# Shaping a minibinder against a helical site on PHLDA2

A phenylalanine set among arginines was the landmark of this site on pleckstrin homology-like domain family A member 2 (PHLDA2). It lay on a helical stretch of the target, facing a minibinder of 65 residues. All structures and binding effects described here came from computer modelling, and none was measured.

Target sequence: MRSPGEVLREGELEKRSDSLLQVWKKKRGVLTTDRLRLFPTGPGARPKELRFHSILKVDCVERTGKYVYFTIVTTDRKEIDFRCAGESYWNASITLALIDFQNRRAMQDFRSRRERAAAAAAAAAAAAAAEQEPEAGPGGQP

Starting binder sequence: MSEEDEREAEREGEEALKEVKPQYREPAREFFRRVYRNYVKNVGMSPREAREKALKEMYDVANEP

Backbone model:
């Protein structure tokens, strides 16, 4: 199991601006086990964070000779468009990290539910045993 | 993922659940379905390989101390 927040890769990719001009802006991507951080290249800029908890999927939209275009779809159906150099494979890296995150979450959920089910079964067994306790204990004849 | 692949995974998953303690079966079933779907739909793993991997992971969690 990887450490929480461990950096898996860093590098450049481009995000399409939300403005009407829809220009591509270079970002320094930092991919971790639970999110993608996008640092602008300019001074004084705050990173944008895309937490995997809020990501539904990564769709590969188009591949040209120079770029791969892909879209991150959030759980509230917002679409965030990206492109990267075709040889960088950012779309694949993000997809694999997202799937690993989702599976780790599924494993944690299963463990938690197993623990609750075990406790409930133990409580039921104890209750059943109490109802079936023999009356021949301290009051029985020799 | 085809409907036949999904039905085969469901059948194999239900058969495997017979070896899981009854109180763990519902969460184990949900785990298997989620992880299998991710392997096939999002990773592009073959349905057979995805079933084998998801079942192994299900058993590992179900049998933890």
């Amino acid at each position: 199991m990887r450490s929480p927040g461990e950096v898996l890769r860093e590098g450049e990719l481009e995000k399409r601006s939300d403005s009407l001009l829809q220009v591509w802006k270079k970002k320094r991507g930092v991919l971790t086990t639970d999110r993608l951080r996008l640092f602008p290249t300019g001074p004084g800029a705050r990173p944008k964070e895309l937490r995997f908890h809020s990501i539904l999927k990564v769709d590969c939209v188009e591949r040209t000779g120079k770029y791969v275009y892909f879209t991150i779809v959030t759980t509230d159906r917002k679409e965030i468009d990206f492109r990267c150099a075709g040889e960088s494979y950012w779309n694949a890296s993000i997809t694999l990290a997202l799937i690993d995150f989702q599976n780790r979450r599924a494993m944690q959920d299963f463990r938690s539910r197993r623990e609750r089910a075990a406790a409930a079964a133990a409580a039921a067994a104890a209750a059943a045993a109490a109802e079936q306790e023999p009356e021949a204990g301290p009051g029985g004849q020799p | 993922m085809s409907e036949e692949d999904e039905r085969e995974a469901e059948r194999e998953g239900e058969e495997a659940l017979k070896e899981v303690k009854p109180q763990y079966r519902e969460p184990a079933r949900e785990f298997f379905r989620r992880v299998y779907r991710n392997y096939v739909k999002n990773v592009g793993m073959s349905p057979r390989e995805a079933r084998e991997k998801a079942l192994k992971e299900m058993y590992d969690v179900a049998n933890e101390p």

That phenylalanine, Phe110 of the target, was surrounded by Pro27, Ala28 and Phe31 from the binder's second helix and Met58 and Val61 from its third. Close by, target Arg113 formed a salt bridge with binder Glu30, and target Arg111 with binder Glu64. At one end of the site, binder Tyr24 lay against target Arg114, Ala117 and Ala118. At the other, binder Asn38, Asn42 and Val43 gathered around target Ile99.

Each variant was built on the best design so far, the running best, and compared with it.

## Val61Trp/Glu64Trp

Within the binder, the Val61Trp/Glu64Trp change greatly decreased predicted affinity for the target. Binder Val61 had rested against target Phe110 and Arg111, while Glu64, in the binder's tail, paired with Arg111. Both made backbone hydrogen bonds with target Arg114. With the tryptophans, the binder could not be placed reliably. Crowding and the loss of a negative charge were both plausible causes, and the starting design was kept.

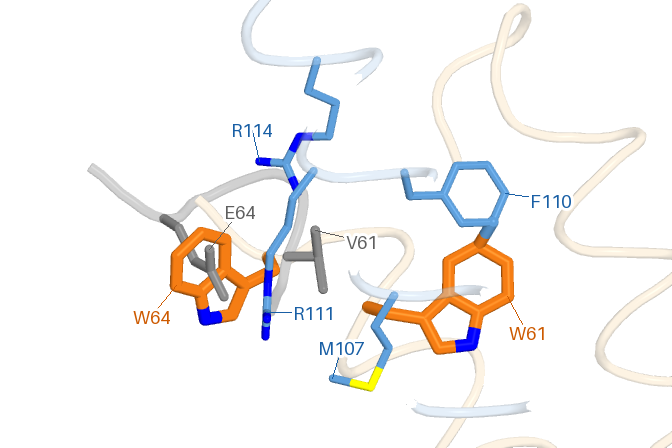
Val61Trp/Glu64Trp beside target Met107, Phe110, Arg111 and Arg114, with old side chains in gray, new ones in orange and target residues in blue. Dashes in these pictures mark polar contacts in a single prediction; some don't hold up in repeat predictions, and the text doesn't count them.

## Glu64Arg

When Glu64Arg was introduced, the modelled complex was much weaker. The replacement put a positive side chain where the binder's glutamate had paired with target Arg111, and no dependable binding geometry emerged. Because it came alone, it showed that position 64 mattered, probably because attraction to target Arg111 and Arg114 had turned into repulsion. The starting design stayed.

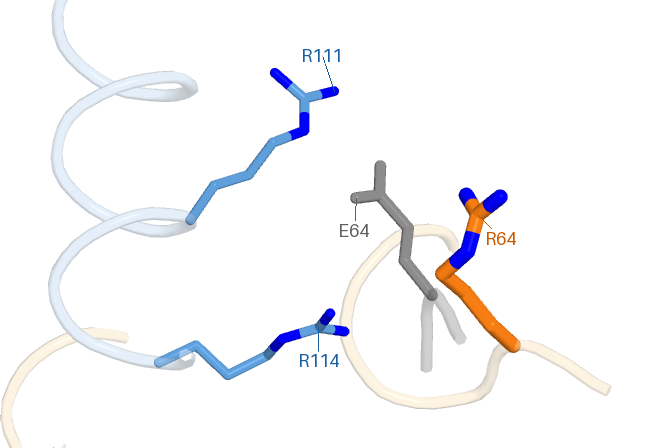
Glu64Arg, overlaid on the earlier design's pose, with target Arg111 and Arg114.

## Gln23Glu/Arg34Lys

Predicted affinity after Gln23Glu/Arg34Lys was improved. On the binder's second helix, Glu23 lay against target Ala117 as the glutamine had, while Lys34 only grazed target Ala106, where the arginine had packed. Binder Ala62 also lost its backbone hydrogen bond to target Arg114. These contacts did not explain the gain, although added negative charge may have suited the arginine-rich site. Both replacements were carried forward.

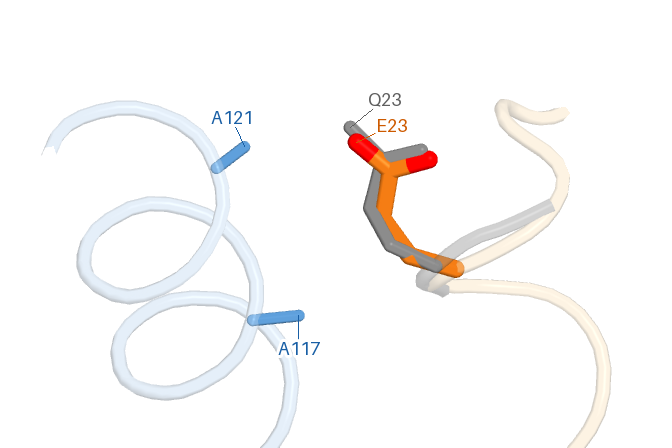
Gln23Glu with target Ala117 and Ala121.

## Glu26Arg/Val61Asp

After Glu26Arg/Val61Asp, the binder was predicted to hold the target far more loosely than the running best did. Glu26, on the second helix, had only brushed target Arg113, whereas Val61 sat against target Met107, Phe110 and Arg111. The variant's placement was uncertain. Burying an aspartate against nonpolar side chains is costly, and the new arginine may also have been repelled by the target's own. Neither replacement was kept.

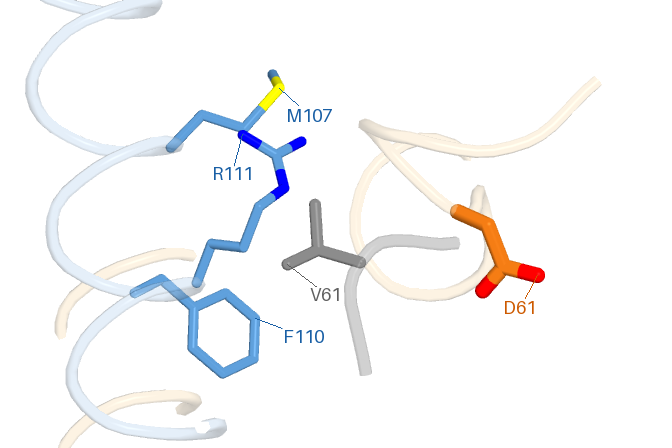
Val61Asp, superimposed on the earlier design's pose, with target Met107, Phe110 and Arg111.

## Glu26Phe/Glu64Lys

The Glu26Phe/Glu64Lys change sharply decreased the binder's computed affinity. It removed the glutamate near target Arg113 and reversed the charge of the one paired with target Arg111, leaving no trustworthy model of the complex. The resemblance to Glu64Arg suggested that the lysine could have been enough, though the phenylalanine's share was unknown. The running best stood.

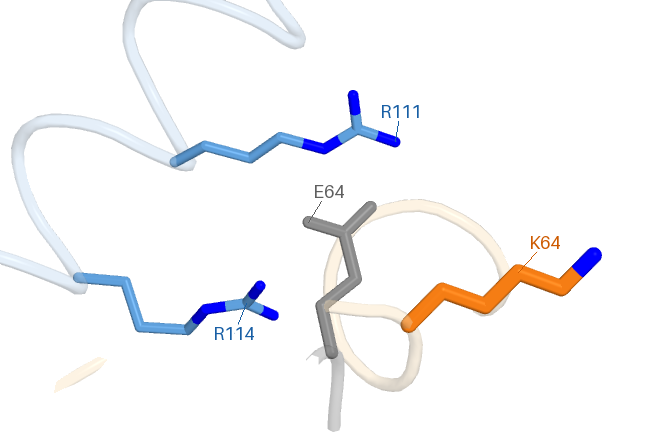
Glu64Lys with target Arg111 and Arg114.

## Lys34Thr/Tyr39Gln

When Lys34Thr/Tyr39Gln was introduced, the predicted strength of the complex was about the same. Both second-helix positions had made only glancing contact before. Now Thr34 packed against target Ala106, and Gln39 formed a hydrogen bond with target Asn103. New contacts need not bring a net gain, perhaps because polar groups must give up bonds to water to make them. The variant was not adopted.

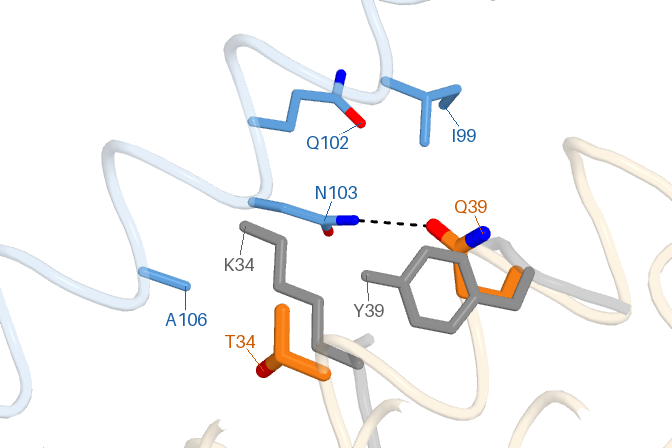
Lys34Thr/Tyr39Gln with target Ile99, Gln102, Asn103 and Ala106.

## Phe31Trp

Computed affinity after Phe31Trp was greatly reduced. Binder Phe31 had occupied the middle of the interface, against target Ala106, Met107 and Phe110, and with tryptophan there the binder found no well-defined position. The fused rings were probably too large, or the wrong shape, for this space. Phenylalanine stayed in the running best.

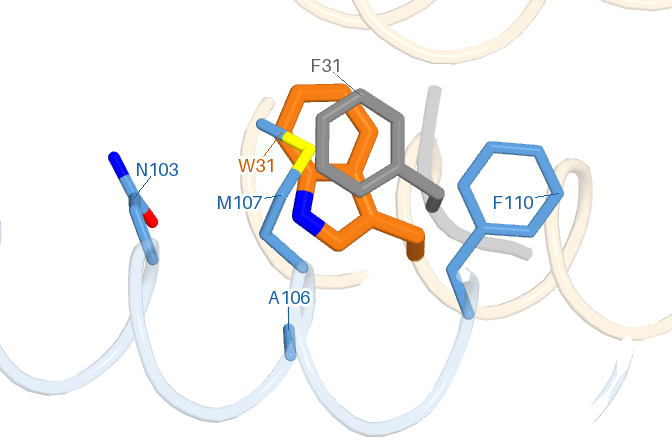
Phe31Trp among target Asn103, Ala106, Met107 and Phe110.

## Phe31Tyr/Val35Leu

After Phe31Tyr/Val35Leu, the binder was expected to hold the target more tightly than the running best did. Tyr31 retained the contacts with target Ala106, Met107 and Phe110, and Leu35, a turn along the helix, lay against target Asn103 as valine had. Unlike tryptophan, tyrosine preserves the single six-membered ring, and the longer leucine may have filled its space better. Either could have supplied the gain, and both were carried forward.

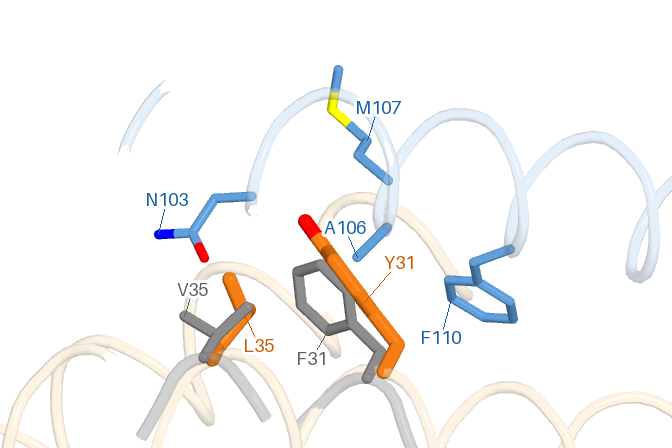
Phe31Tyr/Val35Leu with target Asn103, Ala106, Met107 and Phe110.

## Gly13Val/Asn42Val

Within the binder, the Gly13Val/Asn42Val change increased predicted affinity. Position 13, in the first helix, had no consistent contact with the target before or after. Position 42, in the loop following the second helix, still touched target Ile99, now through a nonpolar side chain. Valine plausibly matched the isoleucine better than an amide did, but an effect of Val13 on the binder's fold could not be excluded. This variant became the running best.

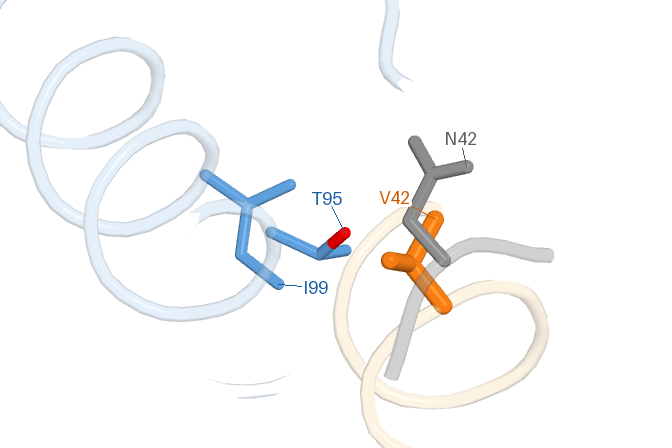
Asn42Val with target Thr95 and Ile99.

## Glu30Asp

When Glu30Asp was introduced, the modelled complex was about as tight as before. The shorter acid on the second helix preserved the salt bridge with target Arg113, and binder Ala62 regained its backbone hydrogen bond to target Arg114. The position seemed to tolerate either length of acidic side chain. With no clear advantage to aspartate, Glu30 was retained.

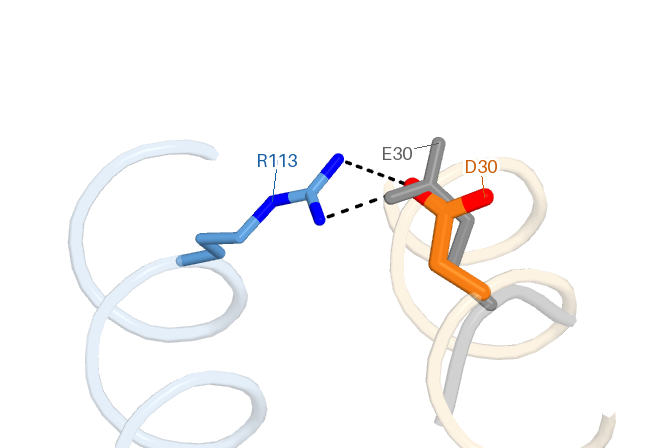
Glu30Asp with target Arg113.

## Lys41Glu

Predicted affinity after Lys41Glu was much reduced. Neither side chain, late in the binder's second helix, made lasting contact with the target. Elsewhere, binder Tyr39 gained contact with target Ile99, but binder Asn38 lost its hydrogen bond to target Asn103, and binder Glu64 lost a salt bridge it had by then formed with target Arg114. The effect was presumably indirect, and it showed that extra negative charge was not favored everywhere. Lys41 was kept.

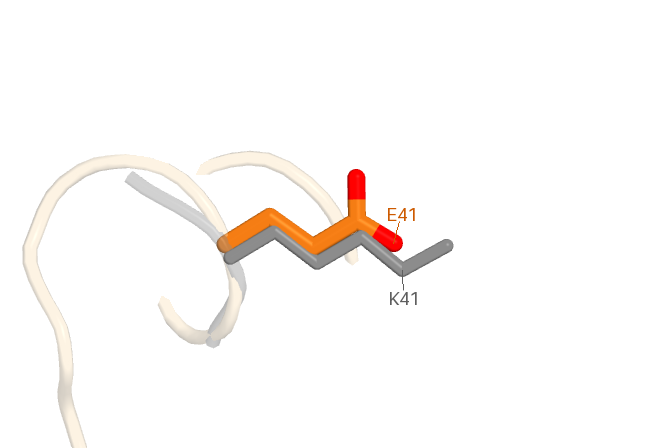
Lys41Glu, with the old binder overlaid on the new pose and no target residue near enough to be drawn.

## Tyr24Arg

After Tyr24Arg, the binder's computed hold on the target was far looser than that of the running best. Tyr24, early in the second helix, had covered target Arg114, Ala117 and Ala118, and the variant had no reliable docked arrangement. An aromatic ring can lie over small alanines and along an arginine side chain. The replacement probably sacrificed that fit while bringing like charges together, and it was discarded.

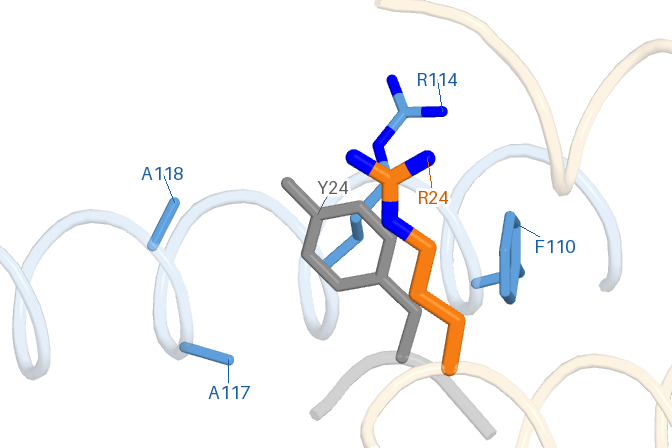
Tyr24Arg with target Phe110, Arg114, Ala117 and Ala118.

## Glu23Arg/Val61Leu

The Glu23Arg/Val61Leu change greatly decreased the binder's modelled affinity. Binder Glu23 had touched target Ala117 and Ala121, and Val61 had fitted against target Met107 and Phe110. New contacts could not be assigned with confidence. The arginine added positive charge near a positive surface, while leucine may have been too long for the valine's space. Their effects could not be separated, and neither was kept.

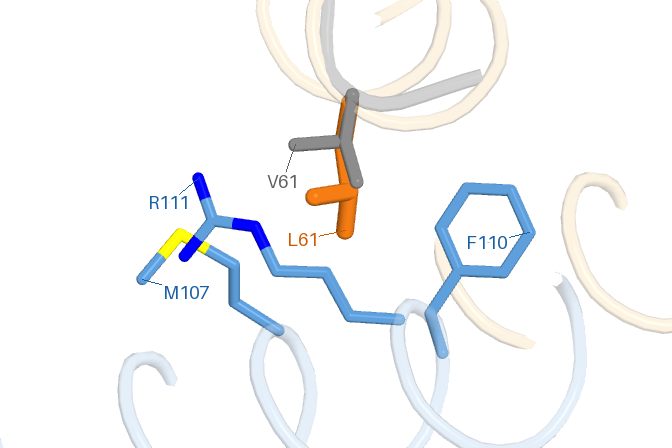
Val61Leu, placed on the earlier design's pose, with target Met107, Phe110 and Arg111.

## Glu30Arg/Glu64Gln

When Glu30Arg/Glu64Gln was introduced, the predicted complex was far weaker. Binder Glu30 had paired with target Arg113, and Glu64 with target Arg111 and Arg114. Reversing one charge and neutralizing the other left the binding mode unresolved. Glutamine is about the size of glutamate but cannot form a salt bridge, so lost charge pairing was the likely cause. Both glutamates stayed.

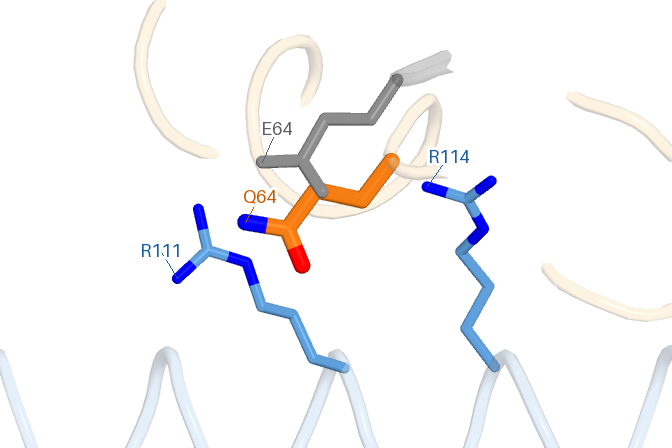
Glu64Gln, overlaid on the earlier design's pose, with target Arg111 and Arg114.

## Val43Pro

Computed affinity after Val43Pro was improved. In the binder's loop, Val43 had leaned on target Ile99, whereas Pro43 only skimmed target Leu96. Its neighbor Val42 gained packing against Leu96, and binder Asn38 lost its contact with Ile99. Proline restricts the backbone, so it may have helped by setting the loop's shape and presenting Val42 to the target. The replacement was carried forward.

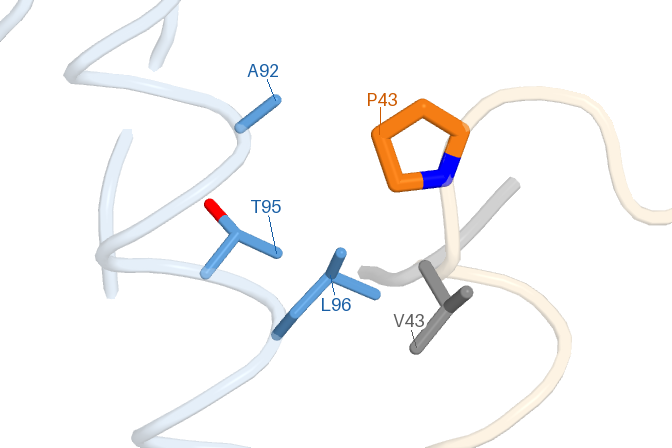
Val43Pro, with the old binder superimposed on the new pose, beside target Ala92, Thr95 and Leu96.

## Ala28His/Glu64Trp

After Ala28His/Glu64Trp, the binder was predicted to hold on much more loosely than the running best did. The binder's small Ala28 had sat against target Phe110, while Glu64 bridged to target Arg111 and Arg114. No convincing bound structure resulted. Histidine may have crowded the phenylalanine, although losing the acid at position 64 could have sufficed. The variant was set aside.

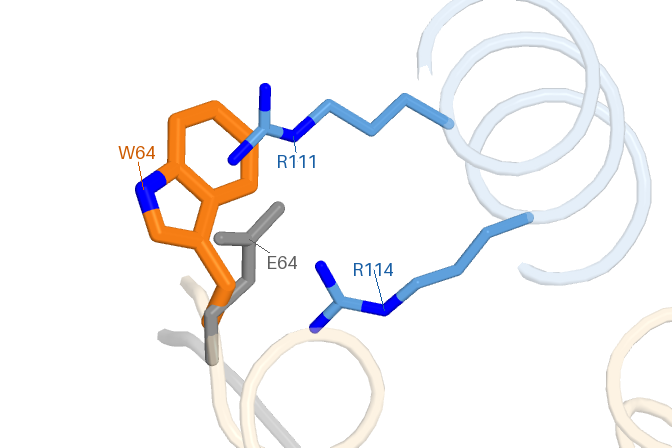
Glu64Trp, shown on the earlier design's pose, with target Arg111 and Arg114.

## Pro27Gln/Met58Lys

Within the binder, the Pro27Gln/Met58Lys change steeply decreased expected affinity. Pro27 had nestled against target Phe110 and Arg113, and Met58 had lightly touched Phe110 from the third helix. The variant could not be positioned with any certainty. Both replacements made the surroundings of the target's ring more polar, and the lysine added positive charge, either of which could have hurt. The running best was unchanged.

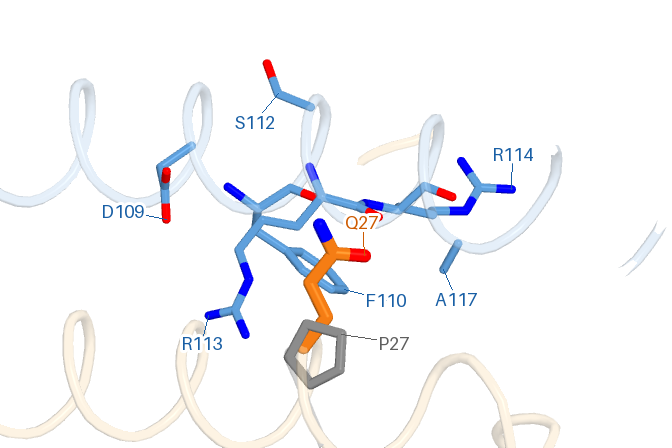
Pro27Gln, overlaid on the earlier design's pose, with target Asp109, Phe110, Ser112, Arg113, Arg114 and Ala117.

## Tyr24Phe/Asn38Leu

When Tyr24Phe/Asn38Leu was introduced, the computed complex was much weaker. Binder Tyr24 had lain over target Arg114, Ala117 and Ala118, and Asn38 had made a hydrogen bond to target Asn103. The new interface was too uncertain to describe. Leucine's side chain cannot make that bond and phenylalanine lacks the tyrosine hydroxyl, so either polar group may have mattered. Neither replacement was retained.

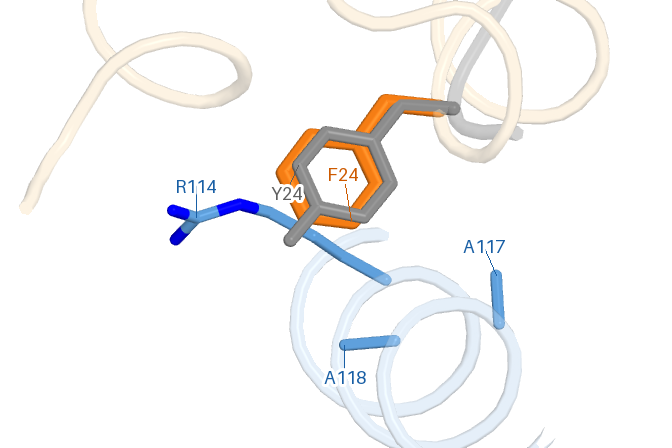
Tyr24Phe, superimposed on the earlier design's pose, with target Arg114, Ala117 and Ala118.

## The overall best design

The best design carried Gly13Val/Gln23Glu/Phe31Tyr/Arg34Lys/Val35Leu/Asn42Val/Val43Pro. It was predicted to bind far better than the starting design, and its interface was modelled with confidence.

Final binder sequence: MSEEDEREAEREVEEALKEVKPEYREPAREYFRKLYRNYVKVPGMSPREAREKALKEMYDVANEP

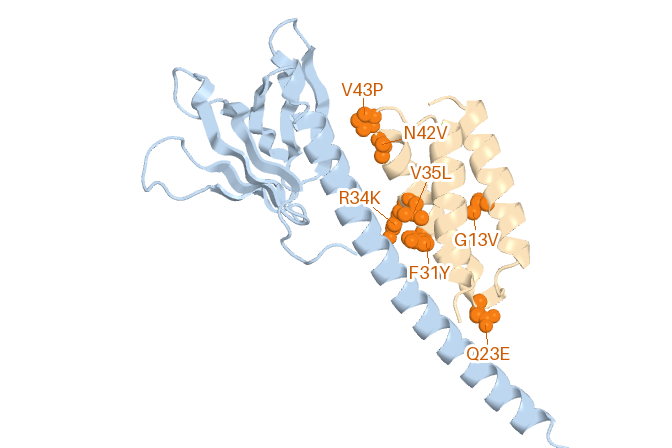
The whole final complex, with the target in pale blue, the binder in pale orange and side chains that differ from the start as orange spheres.

## What this target wanted from a binder

The predictions favored a close-fitting, largely nonpolar cradle for target Phe110 and Met107, built from binder Pro27, Ala28, Tyr31, Val61 and Ala62. Position 31 suited a single aromatic ring. Small nonpolar side chains appeared preferable at 28 and 61, although those positions were only changed alongside others.

Around that core, the models favored acids facing the target's arginines: glutamate or aspartate at binder position 30 for Arg113, and glutamate at 64 for Arg111 and Arg114. Binder Lys34 paired with target Asp109 in the final model. At one end, the favored design kept Tyr24 over target Arg114, Ala117 and Ala118, with Glu23 beside it. At the other, it offered Leu35 and a hydrogen-bonding Asn38 to target Asn103, and a nonpolar Val42, followed by proline, to target Leu96 and Ile99.

The predictions argued against positive charge facing the arginines, bulky or charged side chains in the cradle, and stripping the polar groups from binder positions 24 and 38 together. They also disfavored glutamate in place of binder Lys41, even though that residue had no consistent contact with the target.